# Reshaping a nanobody against a trigger factor domain

A tyrosine on a loop of the target stood out at this site, surrounded in the starting model by hydrophobic and aromatic side chains of a nanobody. The target was the FKBP-type PPIase domain of trigger factor from Chlorobaculum parvum. None of these binders was made or assayed; all structures and binding outcomes were computed.

Target: GDTLIGDVTKLDADGNAVENGKNENHHFNLEYLPADNPFRMALEGRKAGDSVEVNVEPKEEGGEAIRYRVDVKEVKRLELP

Starting nanobody: QLQLVESGGGLVQAGGSLRLSCTASGSTQVMGWFRQGPGKEREFVAVIYLFIDETYYVDSVKGRFTISRDNAKNTLYLQMNSLKSEDTAVYYCAAVSRSDPYRFYWGKGTRVTVSS

Folding the sequences together gives this model.
């Protein structure tokens, strides 16, 4: 499966980056996310230069959804040994 | 380079439990477990994506295995419950370092044998 490298930014309710909310060169192997995972659904088929938003629903009742922006930098094939 | 050291493997009866550990020598962004059973290819077991706080398991272990991490110890765990003979394998810790996001680094593995 393809490996996607991108910068991931957590966003507040107004769409601004939260403090300490950016992780550069984040590795995604889409095969190792469930098919219904919000990152997998948003990132499948994307190319370097794309920017997408991903909303992750709260895992606990009463929590808030977490918004991310992923700026795709590279898409490469990664194979297991 | 990133080094990964697994421990916790052994011989256990079917229905039993084991907890595997993996300590990383440096900063990681993704960690996971793979396994290779006799005569089989290495297969995915579980992964944790640390920044986005997502976990994923292969279907055959869902509900029985739990991946977790102790950030203070830089240690990944795999709690394996309700073990079956088909879980017999060498279990490998894998990680993506922050300095080399394009490849997995691998431990040497720890053997788990589930007797019936």

Numbering runs sequentially along each chain, without an antibody scheme, and all mutations are in the binder. That tyrosine, target Tyr32, lay against binder Phe34, Phe44, Val47 and Tyr56. Each mutant was built from the best design so far, the incumbent, and compared with it.

## 1. D53E, E54S and R98N

Binder Glu54 formed a salt bridge with target Lys59 and a hydrogen bond with Asn37, while binder Asp53 and Arg98 grazed target Lys59 and Asn23, respectively. Benchmarked against the incumbent, the mutant ranked about equally for predicted binding and was set aside.

Ser54 kept the hydrogen bond without the salt bridge, and the other new residues made little contact. The charge pair was probably dispensable.

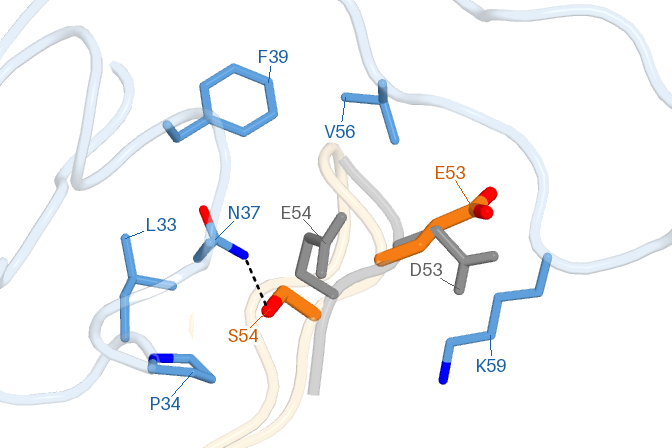
E54S and D53E, with old side chains in gray, new ones in orange and target residues, including Asn37 and Lys59, in blue. Here and below, any dashes link polar atoms that lie close in one sampled model; some don't hold up in repeat predictions, and the text doesn't count them.

## 2. F104Y

Binder Phe104 rested against target Leu78. With F104Y, predicted binding came out stronger, and this mutant became the incumbent.

Tyr104 lay against target His27 and hydrogen-bonded to both His27 and Asn29. Its hydroxyl likely let the ring engage the polar side chains of this strand.

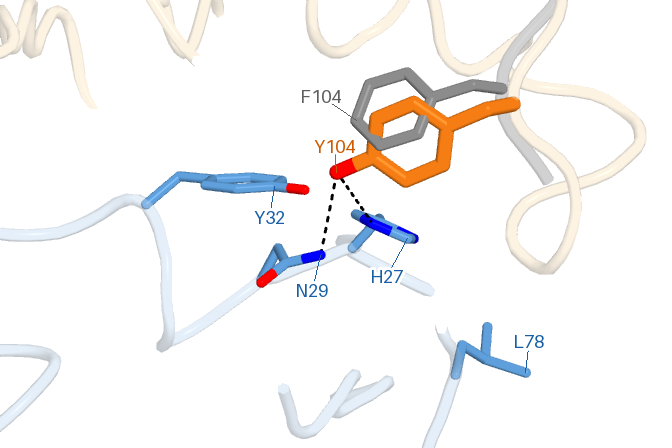
F104Y beside target His27, Asn29, Tyr32 and Leu78.

## 3. I52F

Binder Ile52 nestled against target Phe39 and Tyr68, its backbone hydrogen-bonding to the latter. The prediction for I52F was a probable impairment, so isoleucine stayed.

Phe52 additionally reached target Val8, His26 and Phe28, but neighbouring binder Phe51 lost its packing with target Lys10 and His26. The larger ring may have won its contacts at its neighbour's expense.

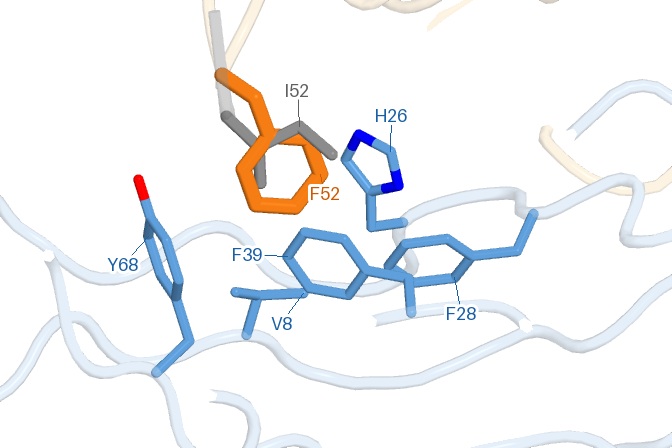
I52F among target Val8, His26, Phe28, Phe39 and Tyr68.

## 4. V30H, I52L and E54M

Binder Val30 brushed target His27, Ile52 met target Phe39 and Tyr68, and Glu54 paired with target Lys59. Modelled binding after these mutations was tentatively reduced, and none was kept.

His30 hydrogen-bonded to target Asn29, and Leu52 and Met54 both pressed against target Phe39 and Tyr68. However, the salt bridge vanished and binder Pro101 lost its hold on target Asn25 and His27. Crowding of the aromatic patch was one possible cause, but no single mutation could be blamed.

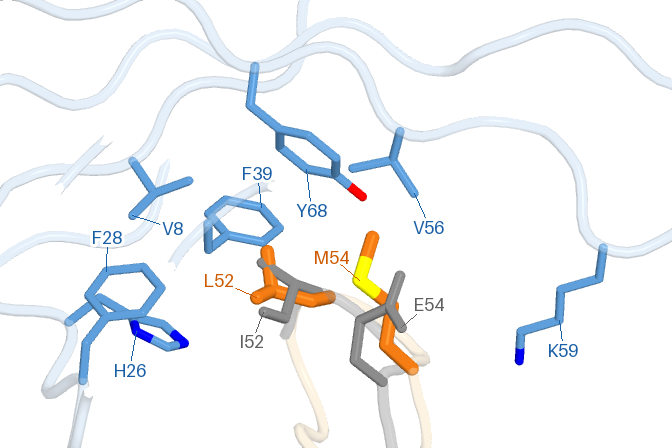
I52L and E54M near target Phe28, Phe39, Lys59 and Tyr68.

## 5. E54T

Binder Glu54, the partner of target Lys59, was now changed alone. Applied to this binder, E54T was predicted to be neutral for binding, and the incumbent stood.

Thr54 only skimmed target Leu33, Pro34 and Asn37. Again the salt bridge seemed to be worth little, as is common for charge pairs exposed to water.

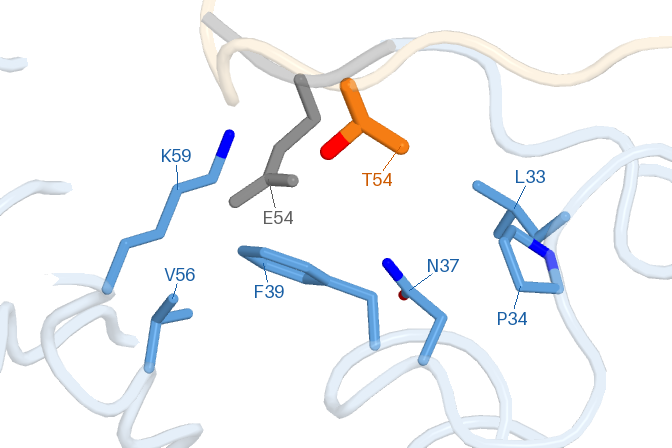
E54T near target Leu33, Pro34, Asn37 and Lys59.

## 6. F51L, I52N and R98Y

Binder Phe51 spread across target Val8, Lys10, Gly21, Lys22, Asn23 and His26. Ile52 sat against target Phe39 and Tyr68, and Arg98 grazed target Asn23. The mutant ranked far below the incumbent for predicted binding and was discarded.

It could not be placed reliably on the target, so its contacts were unknown. Shrinking one hydrophobic residue and making its neighbour polar plausibly removed an anchor, although the mutations were not separated.

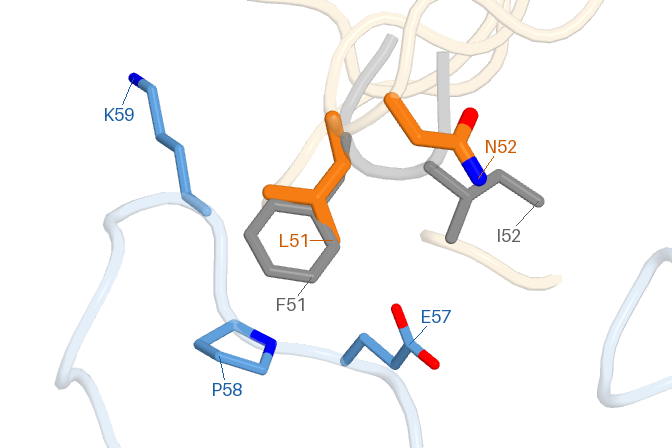
F51L and I52N, with the old binder laid onto the new pose, near target Glu57, Pro58 and Lys59.

## 7. Q29T

Binder Gln29 hydrogen-bonded to the target backbone at Asn25 and His27 and lay against His26 and His27. With Q29T, computed binding came out weaker than for the incumbent, which was retained.

Thr29 made only glancing contacts and neither hydrogen bond. Its short, branched side chain probably could not reach the backbone as the amide had.

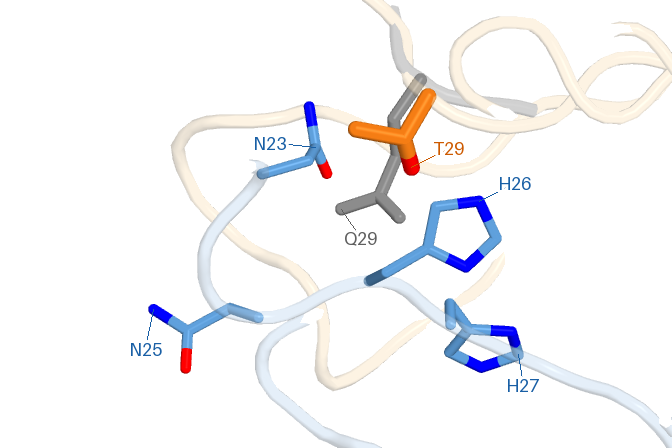
Q29T beside target Asn23, Asn25, His26 and His27.

## 8. Y49V

Binder Tyr49 contacted target His26, Phe28 and Leu33 and hydrogen-bonded to the backbone of Asn29. For Y49V, the forecast was a probable large impairment, and tyrosine stayed.

Val49 scarcely reached target His26, and binder Phe51 lost some packing too. Tyrosine apparently supplied both the bulk to fill this space and a hydroxyl to fasten it.

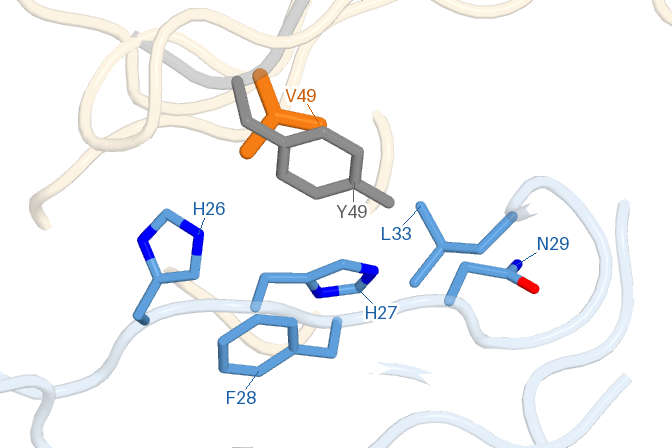
Y49V beside target His26, Phe28, Asn29 and Leu33.

## 9. E54F

Binder Glu54 still held its salt bridge to target Lys59. Predicted binding after E54F was tentatively reduced, so the mutation was dropped.

Phe54 settled against target Leu33, Pro34 and Asn37, but binder Pro101 and Tyr104 lost hydrogen bonds to target His27. Since threonine had removed the charge harmlessly, the ring's bulk was the likelier problem.

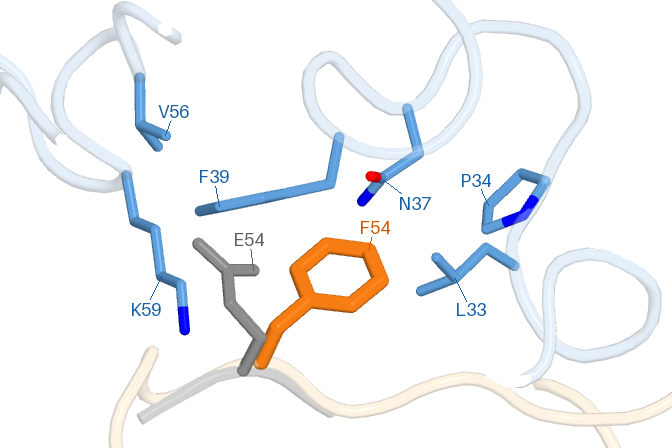
E54F near target Leu33, Pro34, Asn37 and Lys59.

## 10. Q29N, Y102S and Y104F

Binder Gln29 bonded to the target backbone, and Tyr104 to target His27 and Asn29. Binder Tyr102 lay against target Ile5, Glu74 and Lys76, hydrogen-bonding to Glu74. Together, the mutations were predicted to be severely detrimental to binding and were rejected.

No trustworthy arrangement of the complex emerged. Undoing the favourable F104Y probably contributed, but each mutation's share remained unknown.

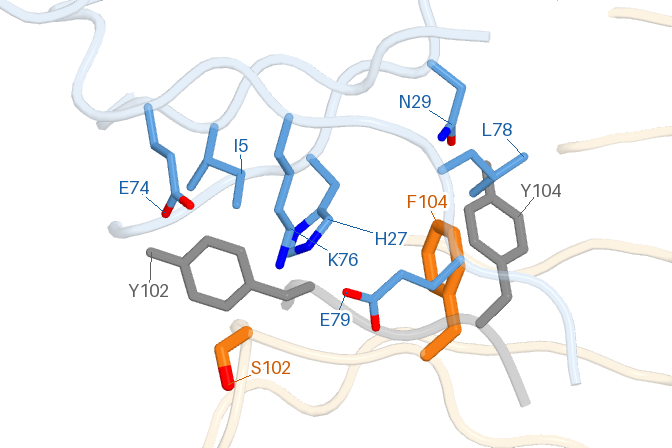
Y104F and Y102S near target Ile5, His27, Asn29, Glu74, Lys76 and Leu78.

## 11. Q29N, V30T and E54T

Binder Gln29 gripped the backbone of target Asn25 and His27, Val30 brushed target His27, and Glu54 paired with target Lys59. Benchmarked against the incumbent, this mutant ranked higher for predicted binding, and all its mutations were carried forward.

Binder Asn29 hydrogen-bonded to target Asn23 and the backbone of Glu24 and Asn25, while Thr30 bonded to the backbone of target His27. Thr54 touched little. The polar pair at 29 and 30 may have divided glutamine's job and extended it, though neither mutation was isolated.

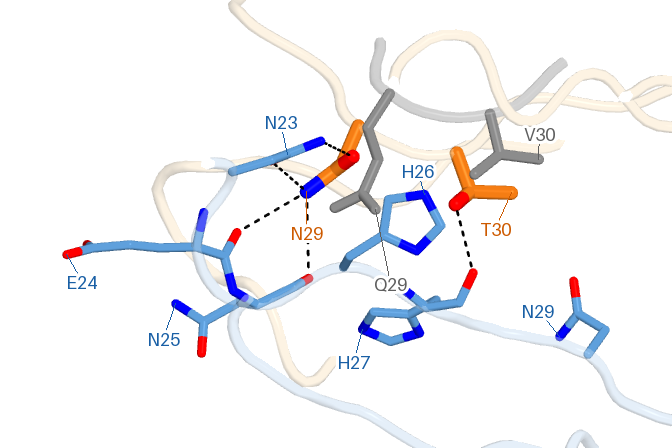
Q29N and V30T along target Asn23, Glu24, Asn25 and His27.

## 12. P101N

Binder Pro101 leaned on target Asn25, its backbone hydrogen-bonding to target His27. With P101N, expected binding came out about equal to the incumbent's, and proline stayed.

Asn101 made no lasting contact, but binder Tyr102 gained packing against target Glu24 and Asn25, perhaps compensating.

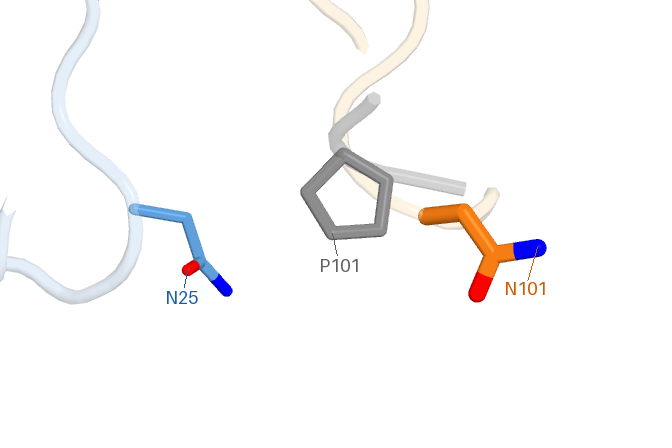
P101N beside target Asn25.

## 13. L50E

Binder Leu50 had no persistent contact with the target. The prediction for L50E was a probable slight improvement, enough to make it the incumbent.

Glu50 found no steady partner either, so the contacts did not explain the gain.

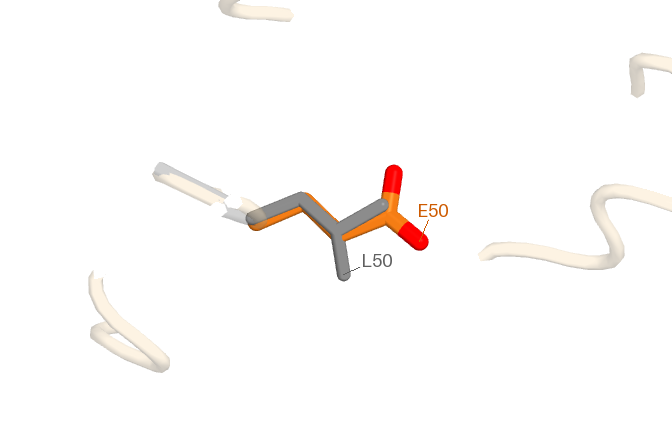
L50E, with no target residue close enough to be drawn.

## 14. T30Y, T54S and Y102S

Binder Thr30 bonded to the backbone of target His27, Thr54 skimmed target Leu33 and Asn37, and Tyr102 now held target Lys76 only through its own backbone. Modelled binding after these mutations was tentatively unchanged, and the incumbent remained.

Tyr30 lay against target His27 and Asn29, hydrogen-bonding to the latter, and Ser54 bonded to target Asn37. Ser102 preserved the backbone bond, suggesting that the ring there had become dispensable.

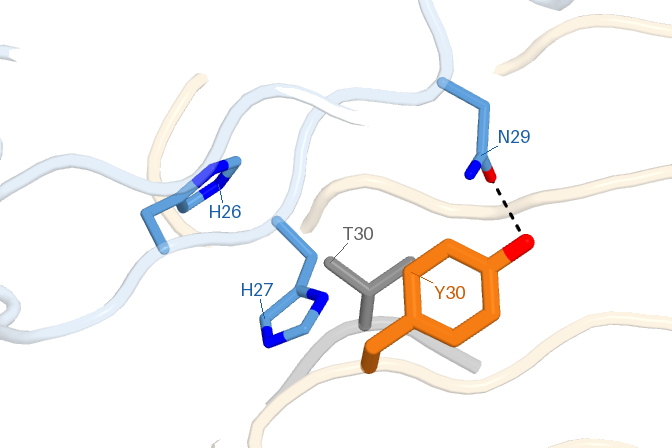
T30Y beside target His26, His27 and Asn29.

## 15. I52W

Binder Ile52 fitted against target Phe28, Phe39 and Tyr68. Applied to this binder, I52W was predicted to be highly detrimental to binding and was not adopted.

The nanobody took a different pose, with Trp52 against target Lys10, Gly21, Lys22 and Tyr68. The indole was probably too large for the aromatic patch, extending the trend seen with phenylalanine.

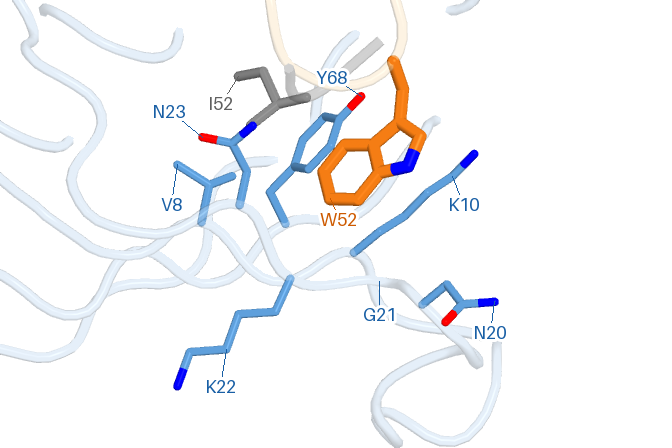
I52W, with the old binder laid onto the new pose, near target Lys10, Gly21, Lys22 and Tyr68.

## 16. T54E

Binder Thr54 lightly touched target Leu33 and Asn37, and T54E restored the starting residue. Set against the incumbent, the mutant ranked lower for predicted binding, so threonine stayed.

Glu54 grazed target Val56 and Lys59 without rebuilding the salt bridge, while binder Thr30 and Tyr49 lost bonds to the target backbone at His27 and Tyr32. Because the opposite swap had earlier been neutral, the preference likely depended on the other mutations present.

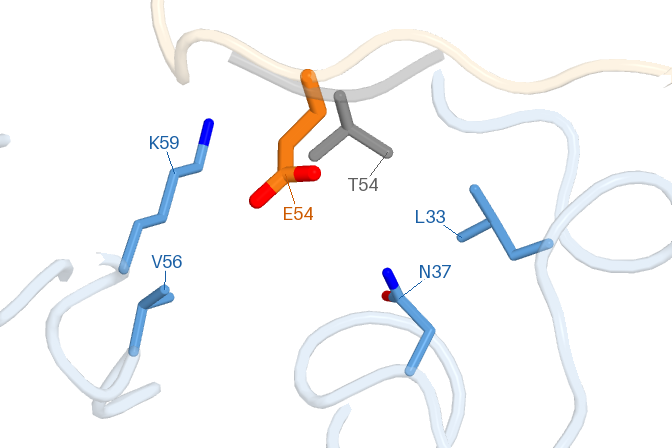
T54E near target Leu33, Asn37, Val56 and Lys59.

## The final design

The best design was mutant 13, carrying Q29N, V30T, L50E, E54T and F104Y. It ranked far above the start for predicted binding, and its interface was modelled with moderate confidence.

Final nanobody: QLQLVESGGGLVQAGGSLRLSCTASGSTNTMGWFRQGPGKEREFVAVIYEFIDTTYYVDSVKGRFTISRDNAKNTLYLQMNSLKSEDTAVYYCAAVSRSDPYRYYWGKGTRVTVSS

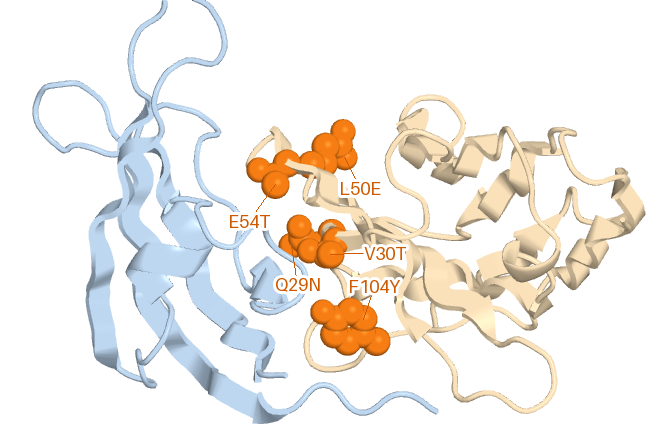
The final complex, with the target in pale blue, the binder in pale orange and side chains that differ from the start as orange spheres.

## What this target wants

The predictions favored a closely fitted hydrophobic centre: binder Tyr49 against target His26 and Leu33, Phe51 across target Val8, Lys10 and the nearby loop, and a compact Ile52 against target Phe28, Phe39 and Tyr68. Binder Phe34, Phe44 and Tyr56 enclosed target Tyr32, and Trp106 covered target Leu80 and Pro81, though these positions were never varied.

Along the target's stretch from Asn23 to Asn29, the predictions favored hydrogen-bonding partners: tyrosine at binder position 104, and an amide at 29 accompanied by threonine at 30. A small polar residue suited position 54, and glutamate was slightly preferred at 50.

The changes to avoid, by these predictions, were aromatic bulk at 52 or 54, shrinking Tyr49, replacing Phe51 and Ile52 together with smaller or polar residues, threonine at 29, loss of the Tyr104 hydroxyl, and a return to glutamate at 54 in the final design.